# Side-chain changes in a nanobody against YjbR

The target, the YjbR protein: MPGGVGPSVDRVFWSVGRRVLAMYPGDEEGRMLRSPGLTTSGRFYAFATATDLVVKLPSVRVHELVHSGRGLSCAPRPGRPMKEWVRIPSPEEESCLSYLLEARTFVSAVAGNRRG

The starting nanobody, numbered sequentially along its chain: ELQLVESGGGLVQAGGSLTVSCAASGFTVGINDVGWSRQAPGKERELVAGIIPEGVTFYADTVKGRFTISRDNAKNTLYLQMNSLKPEDTAMYYCARLNLPSGRDLTPDYWGQGTQVTVSG

Here is the predicted structure of the unmutated complex.
């Protein structure tokens, strides 16, 4: 909510992630250390940290989000930003859902092609 | 056959640095979820760092900012650079392949013999 202290990214991700799992019962929740994530066909497409939603998206989309200031570069090693991963700080629930579905669509298309 | 061979452990003074490495055979580091676990005397084994095939890295809060996981896919080797070491980092360090049981945390399903890191002072 604008103007107030919203729930943590972990809480938003958990709430929204359950909705995604209900839409796609073949998807699975996973966790790397304390970071919950979502997979489709065994491939992660999203994680939540304490401050950011981290999602896998096409490189053009990542560039757009970073350029517009809506996202931040995902660079586990400094100076080496990932082309297909982006950090979305403190997303609201509906934008979190939109990013999760977008990421799922992207990763699902790759997984389906590999399997097919 | 699967084999993970850790090396590079030793004795180091508090505040010092050490890099441990893990040579893998029988599976490909670059397409698996992999990580480093450690076990201190009298404690449970804990995952301290992980990396997924896409290159996203994760750290336990106790090591974040001090440890860096990396890999060399051409050499099929995993690394853990440990800086600003503390006595509480003393443990046997294990390279591990991680697996995702349905609805659960990524956990080791295979690991090596380990390499001892001892931090004095």
């Amino acid at each position: 909510m604008p103007g107030g202290v919203g729930p943590s990214v972990d809480r938003v991700f958990w709430s929204v992630g359950r909705r995604v799992l209900a839409m796609y019962p073949g998807d699975e929740e996973g966790r790397m250390l304390r970071s919950p994530g979502l997979t489709t066909s065994g491939r992660f497409y999203a994680f939540a940290t304490a401050t950011d939603l981290v999602v896998k998206l096409p490189s053009v989309r990542v560039h757009e989000l970073v350029h517009s200031g809506r996202g931040l570069s995902c660079a586990p090693r400094p100076g080496r930003p990932m082309k297909e991963w982006v950090r979305i700080p403190s997303p609201e629930e509906e934008s979190c859902l939109s990013y999760l579905l977008e990421a799922r669509t992207f990763v699902s298309a790759v997984a389906g092609n590999r399997r097919g | 056959e699967l084999q993970l061979v850790e090396s590079g452990g030793g004795l180091v003074q508090a505040g010092g640095s050490l890099t441990v490495s893990c040579a893998a055979s029988g599976f490909t580091v670059g397409i698996n979820d992999v990580g480093w676990s450690r076990q201190a005397p009298g404690k449970e084994r804990e995952l301290v760092a992980g990396i997924i095939p896409e290159g996203v890295t994760f750290y336990a809060d106790t090591v974040k900012g001090r440890f860096t996981i990396s890999r060399d896919n051409a050499k099929n080797t995993l690394y853990l650079q440990m800086n600003s070491l503390k006595p509480e980092d003393t443990a046997m360090y294990y390279c591990a392949r991680l697996n995702l049981p349905s609805g659960r945390d990524l956990t080791p399903d295979y690991w090596g013999q380990g390499t001892q890191v001892t931090v004095s002072g």

All structures and effects on binding described here were computed predictions, plausible guesses rather than measurements.

## 1. p.Leu98Asp

Binder Leu98, in CDR3, packed against target Met32. The aspartate mutant was predicted to perform far worse than the baseline (the best design so far, here the starting nanobody). It had no reliable placement on the target, probably because a charge was costly beside a nonpolar methionine.

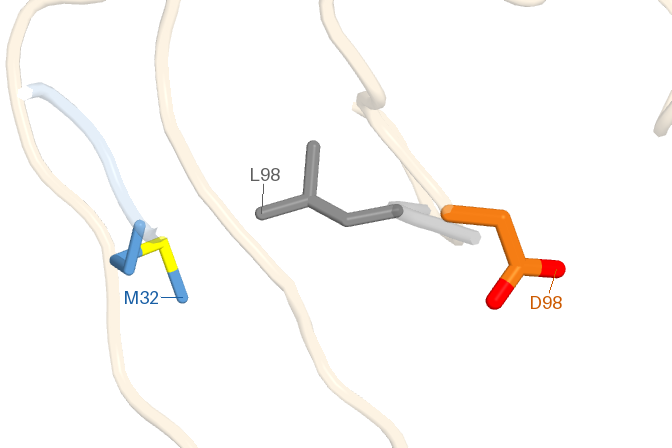
p.Leu98Asp overlaid on the baseline pose beside target Met32, with the old side chain gray, the new one orange and the target's residues blue. In every panel, a dashed line is a polar contact in that particular model; the discussion ignores those that don't recur across predictions.

## 2. p.Leu100Val and p.Asp105Glu

In CDR3, Leu100 touched target Gly30 and Phe44, while Asp105 formed a salt bridge with target Arg31. Judged against the baseline, the double mutant's predicted hold was far looser. No convincing complex emerged. Both changes preserved chemical class but altered reach, and neither could be blamed alone.

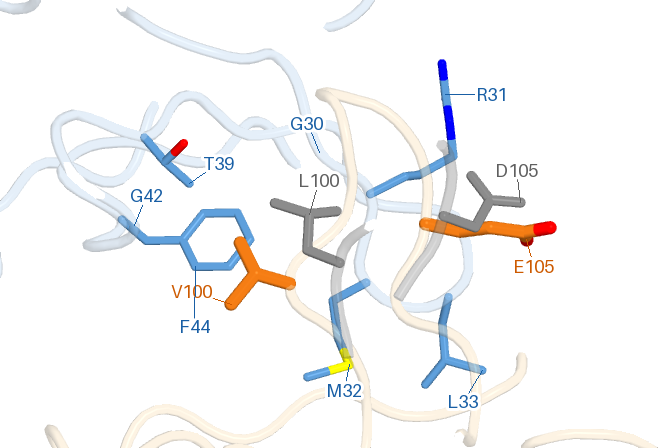
p.Leu100Val and p.Asp105Glu overlaid on the baseline pose near target Gly30, Arg31 and Phe44.

## 3. p.Asp33Tyr and p.Glu54Asp

Asp33 in CDR1 grazed target Phe44. Glu54 in CDR2 packed against target Lys56 and Trp85, forming a salt bridge with the lysine. With both changes, predicted binding rose, and this mutant became the baseline.

Binder Tyr33 lay against target Phe44 and hydrogen-bonded to the backbone of target Gly42. Binder Asp54 kept the glutamate's contacts and added a hydrogen bond to target Trp85, although binder Leu106 lost touch with target Phe44. Aromatic packing and a better-placed carboxylate could both have helped.

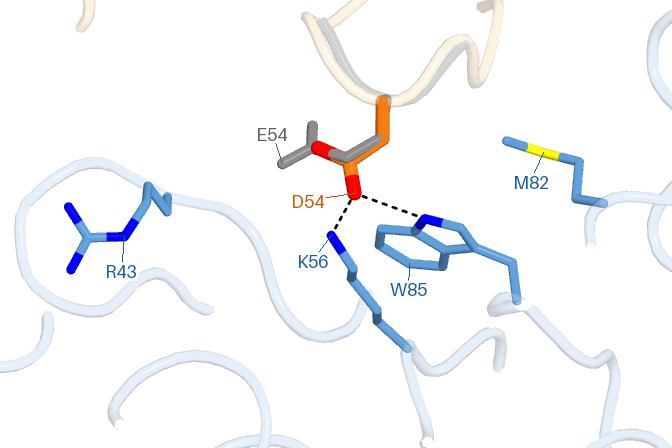
p.Glu54Asp with target Arg43, Lys56, Met82 and Trp85.

## 4. p.Val34Met

Val34 in CDR1 made no consistent contact with the target. Modelled binding improved with methionine, and the change was carried forward. Met34 had no steady target partner either, but binder Leu106 regained its packing against target Phe44. The benefit may have been indirect, through packing within the nanobody.

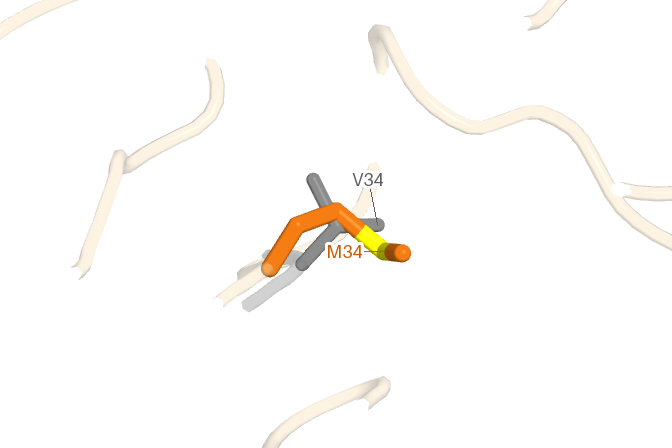
p.Val34Met, with no target residue near enough to be drawn.

## 5. p.Asp54Ile

Asp54 in CDR2 paired with the charge of target Lys56 and rested against target Trp85. The isoleucine mutant was predicted to perform far worse than the baseline. It lacked a dependable binding geometry, plausibly because a hydrocarbon side chain left the lysine without its charged partner.

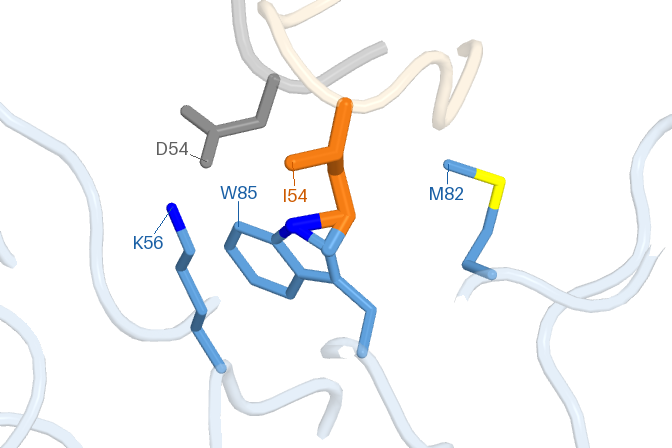
p.Asp54Ile with target Lys56, Met82 and Trp85.

## 6. p.Leu98Arg and p.Leu100Phe

These CDR3 leucines touched target Met32 and Phe44, respectively. Compared with the baseline, the mutant's computed grip was much weaker. Its position on the target was uncertain. A charge beside the methionine was again a reasonable suspect, though the paired changes prevented a firm attribution.

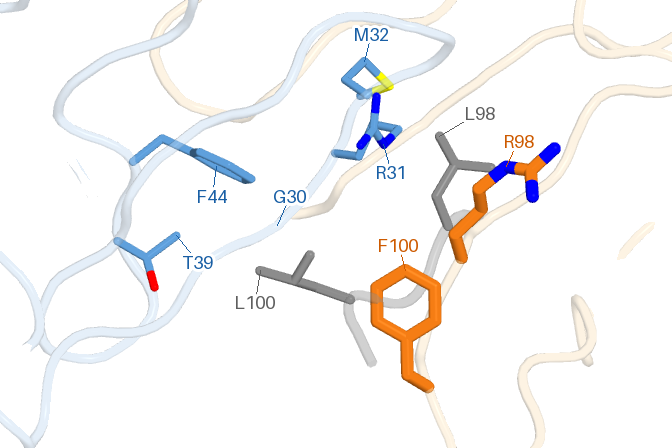
p.Leu98Arg and p.Leu100Phe overlaid on the baseline pose near target Gly30, Met32 and Phe44.

## 7. p.Gly55Ile

Gly55 in CDR2 only brushed target Pro76 and Met82. Given isoleucine, predicted binding dropped sharply. The new side chain reached target Cys74 and Lys83, but binder Asp54 now sat near the like charge of target Glu84. Binder Thr57 left target Pro76, and binder Gly103 lost a backbone hydrogen bond to target Glu29. Replacing a flexible glycine with a branched residue probably distorted the loop's fit.

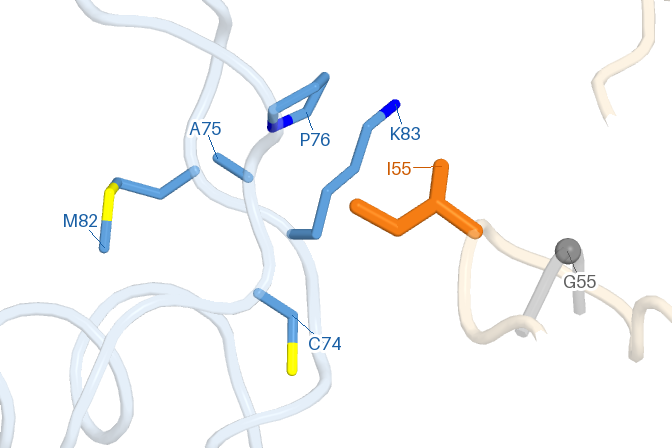
p.Gly55Ile with target Cys74, Pro76, Met82 and Lys83.

## 8. p.Thr57Lys

Thr57 in CDR2 leaned on target Pro76. Modelled binding deteriorated after the change to lysine. The proline contact persisted, so the contacts did not explain the loss.

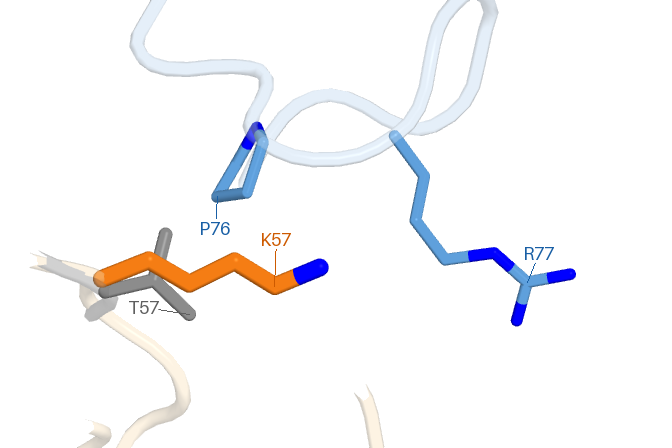
p.Thr57Lys with target Pro76 and Arg77.

## 9. p.Asp54Leu

Leucine replaced the CDR2 aspartate that engaged target Lys56 and Trp85. Against the target, this mutant fared far worse than the baseline in the prediction. As with isoleucine, no trustworthy arrangement resulted. The shared result for two nonpolar shapes suggested that the missing carboxylate mattered more than branching.

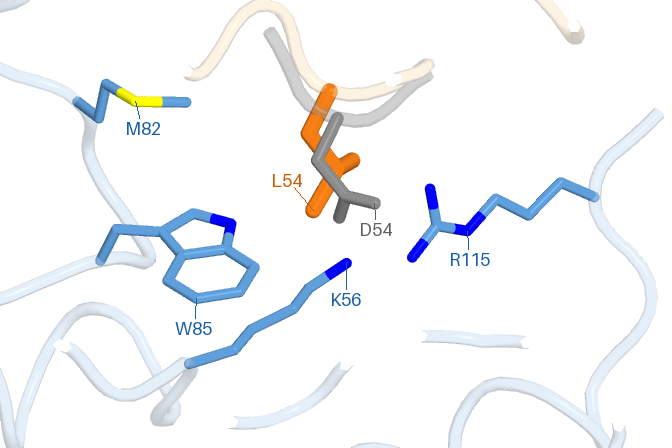
p.Asp54Leu overlaid on the baseline pose near target Lys56, Met82 and Trp85.

## 10. p.Gly50Phe and p.Ile52Leu

In CDR2, Gly50 lightly touched target Met32 and Leu33, and Ile52 packed against target Phe47 and Trp85. The mutant's expected hold was far looser than the baseline's. It could not be placed with confidence. An aromatic ring in place of glycine may have crowded the interface, but the reshaped side chain at binder position 52 could also have contributed.

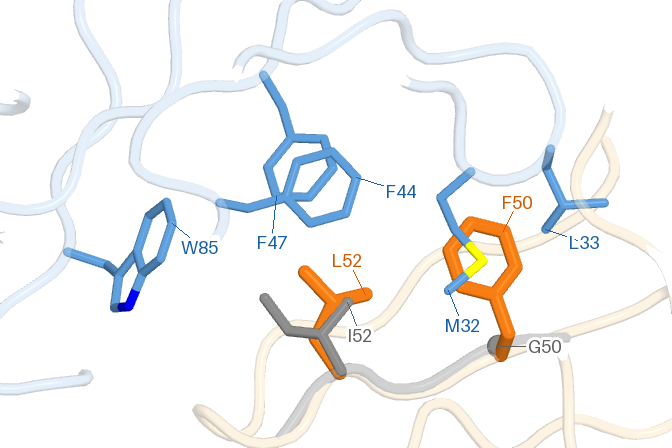
p.Gly50Phe and p.Ile52Leu overlaid on the baseline pose near target Met32, Leu33, Phe47 and Trp85.

## 11. p.Leu106Met

Leu106 in CDR3 contacted target Met32 and Phe44 and shared a backbone hydrogen bond with target Arg31. With methionine, predicted binding stayed level, and leucine was retained. Those contacts all survived, while binder Leu100 gained one with target Gly42. Methionine apparently served as a similar nonpolar filler.

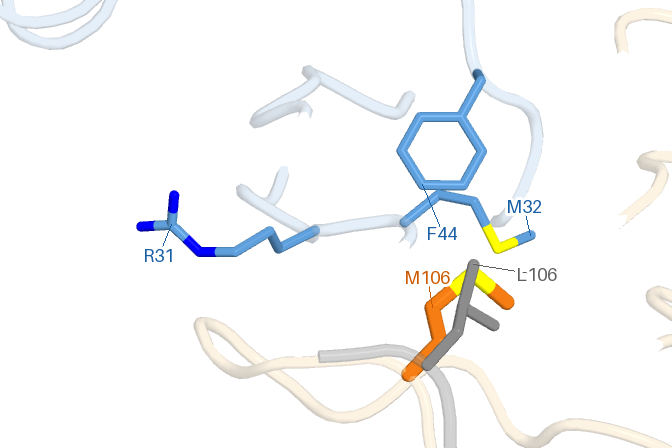
p.Leu106Met with target Arg31, Met32 and Phe44.

## 12. p.Val56Ile and p.Leu100Phe

Val56 in CDR2 sat against target Met82 and Trp85, and Leu100 in CDR3 against target Phe44. Computed binding remained comparable, so neither change was kept.

Binder Ile56 had the same partners as valine. Binder Phe100 added target Gly30 and Thr39, while binder Thr57 lost target Pro76, so gains and losses may have cancelled. The tolerance of phenylalanine here pointed to p.Leu98Arg as the likelier problem in mutant 6.

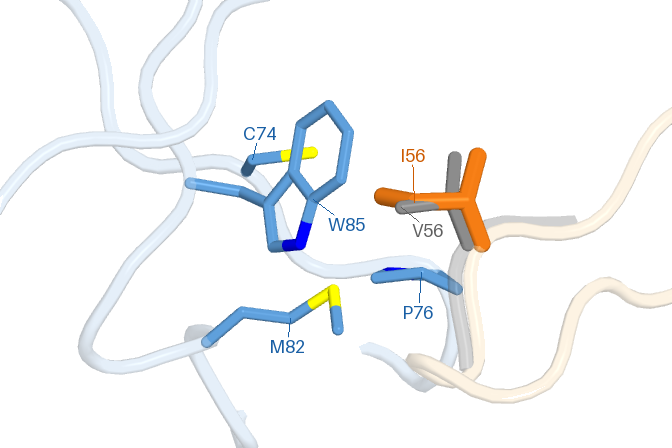
p.Val56Ile with target Cys74, Pro76, Met82 and Trp85.

## 13. p.Asp105Trp

Asp105 in CDR3 met target Arg31 through both packing and a salt bridge. The tryptophan mutant was predicted to perform on par with the baseline, which stayed unchanged. Tryptophan still lay against the arginine, but the salt bridge disappeared, as did the backbone bond between binder Gly103 and target Glu29. This charge pair therefore seemed dispensable.

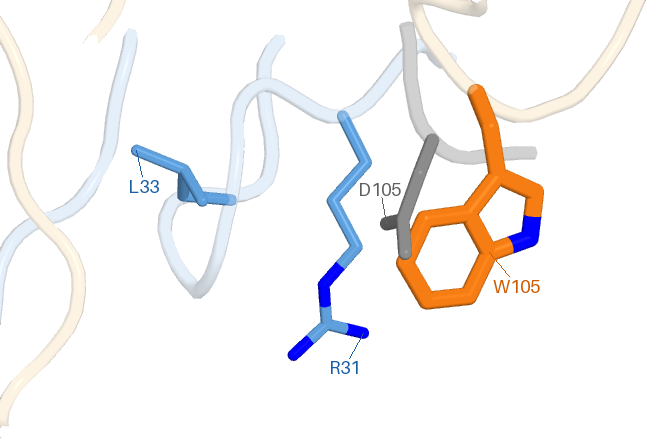
p.Asp105Trp with target Arg31 and Leu33.

## 14. p.Tyr59Met

Tyr59 in CDR2 made only glancing contact with target Leu33. The mutant's modelled hold was neither firmer nor looser than the baseline's, and tyrosine stayed. Methionine's contact was just as faint, suggesting that this position contributed little directly.

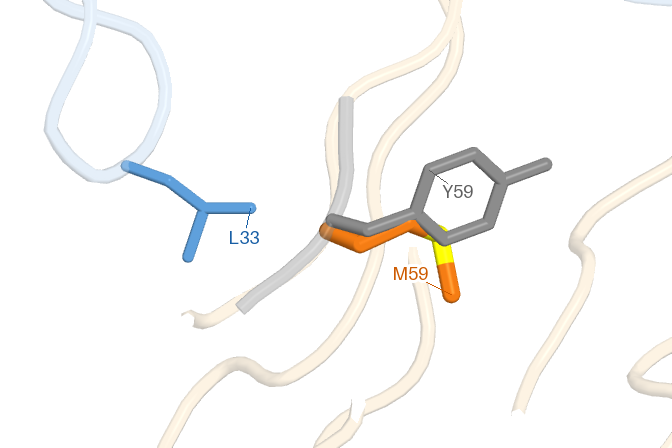
p.Tyr59Met with target Leu33.

## 15. p.Gly50Ile

Gly50 in CDR2 lay just within reach of target Met32 and Leu33. Given isoleucine, predicted binding dropped. The new side chain packed against both, and binder Tyr33 also met target Met32. However, binder Leu98 lost that methionine, and the hydrogen bonds from binder Tyr33 and Leu106 to the target backbone disappeared. The added bulk seemed to displace more useful interactions than it supplied.

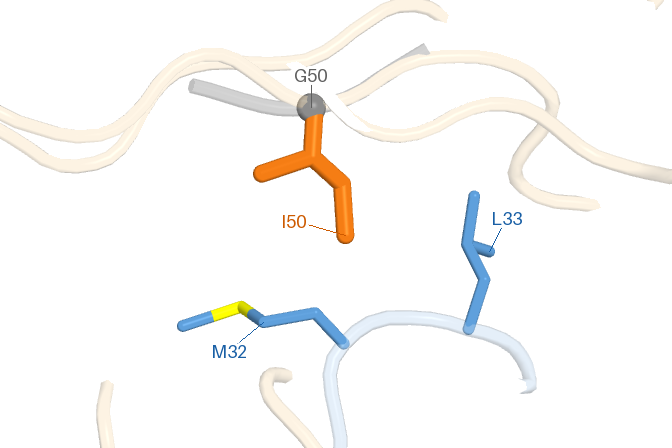
p.Gly50Ile with target Met32 and Leu33.

## 16. p.Val56Leu

Val56 in CDR2 touched target Met82 and Trp85. Modelled binding improved with leucine, making this mutant the baseline. Binder Leu56 kept those partners and extended to target Phe47, Val54 and Cys74, although binder Gly103 lost its backbone bond to target Glu29. Leucine branches farther from the backbone than valine or isoleucine, which probably let it fill this hydrophobic patch more completely.

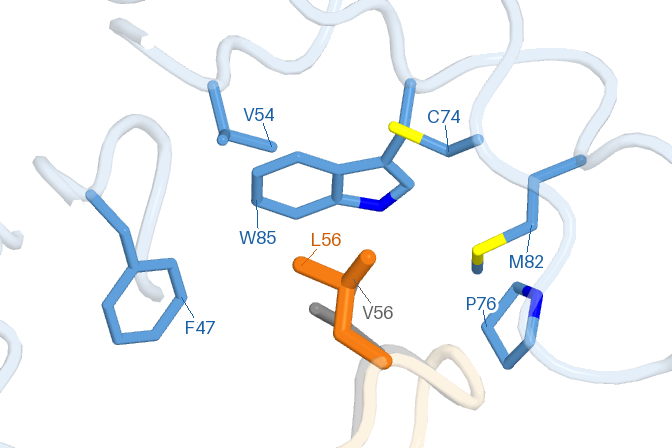
p.Val56Leu with target Phe47, Val54, Cys74, Met82 and Trp85.

## 17. p.Asp54Glu

Asp54 in CDR2 formed a salt bridge with target Lys56, and both packed against and hydrogen-bonded to target Trp85. The glutamate mutant was predicted to perform worse than the baseline. It kept the salt bridge but lost the tryptophan contacts. Charge alone was apparently not the whole requirement, since the extra methylene likely moved the carboxylate away from a spot serving both partners.

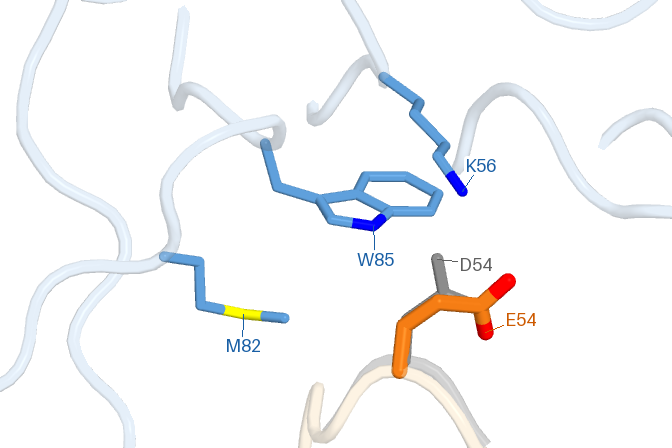
p.Asp54Glu with target Lys56, Met82 and Trp85.

## 18. p.Asp105Ser

Asp105 in CDR3 still formed its salt bridge with target Arg31. Judged against the baseline, the serine mutant's predicted hold was firmer, and the change was carried forward. Serine scarcely reached the arginine, so contacts did not account for the gain. One possibility was that the salt bridge had never repaid the cost of stripping water from its charges, which would also fit the tolerance of tryptophan.

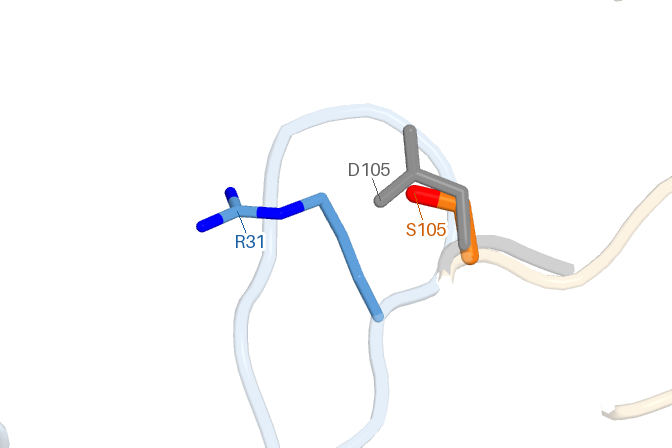
p.Asp105Ser with target Arg31.

## 19. p.Gly50Val

Valine replaced the CDR2 glycine that skimmed target Met32 and Leu33. With this change, computed binding fell. Binder Val50 packed against target Leu33, and binder Tyr33 and Ile52 gained contact with target Met32 as binder Leu98 lost it. Binder Tyr33 also lost its bond to target Gly42, and binder Leu56 left target Cys74. Like isoleucine, valine appeared too large to fit without disturbing its neighbours.

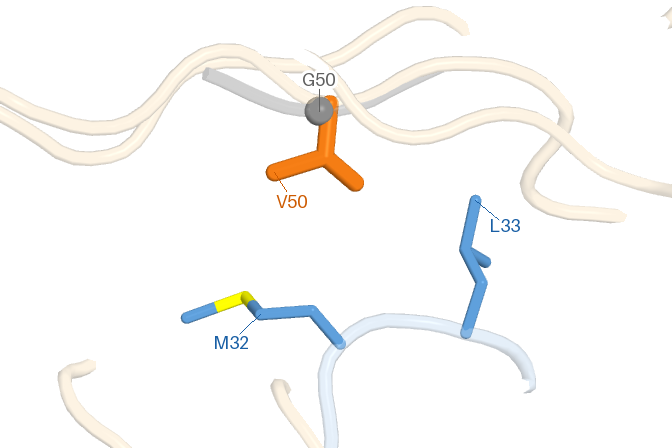
p.Gly50Val with target Met32 and Leu33.

## The resulting design

The best design overall was mutant 18: ELQLVESGGGLVQAGGSLTVSCAASGFTVGINYMGWSRQAPGKERELVAGIIPDGLTFYADTVKGRFTISRDNAKNTLYLQMNSLKPEDTAMYYCARLNLPSGRSLTPDYWGQGTQVTVSG

It carried p.Asp33Tyr, p.Val34Met, p.Glu54Asp, p.Val56Leu and p.Asp105Ser. It was predicted to bind far better than the starting nanobody, with a confidently modelled interface.

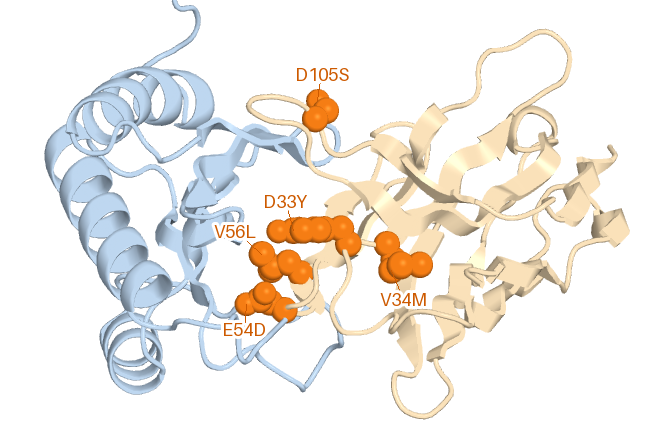
The whole final complex, with the target pale blue, the binder pale orange and the side chains that differ from the start as orange spheres.

## What YjbR wanted from a binder

In CDR2, the predictions favored a short acid among nonpolar side chains: Asp54 to engage target Lys56 and Trp85, and Leu56 to fill the patch around target Phe47 and Met82. Binder Ile52, Thr57 and Phe58 supplied further packing. From the framework, Leu47 touched target Leu33 and Asp61 paired with target Arg34, though neither was varied.

Around target Met32 and Phe44, they favored hydrophobic residues at binder positions 98, 100 and 106, with binder Arg104 and Leu106 bonding backbone to backbone with target Arg31. Binder Tyr33 added packing and a hydrogen bond, although it was never tested alone. Methionine at binder position 34 and a small, neutral serine at 105 were preferred despite little direct contact.

The predictions argued against a charge at binder position 98, a nonpolar residue or longer acid at 54, lysine at 57, and added bulk at binder Gly50 and Gly55, where new contacts came at the expense of existing ones.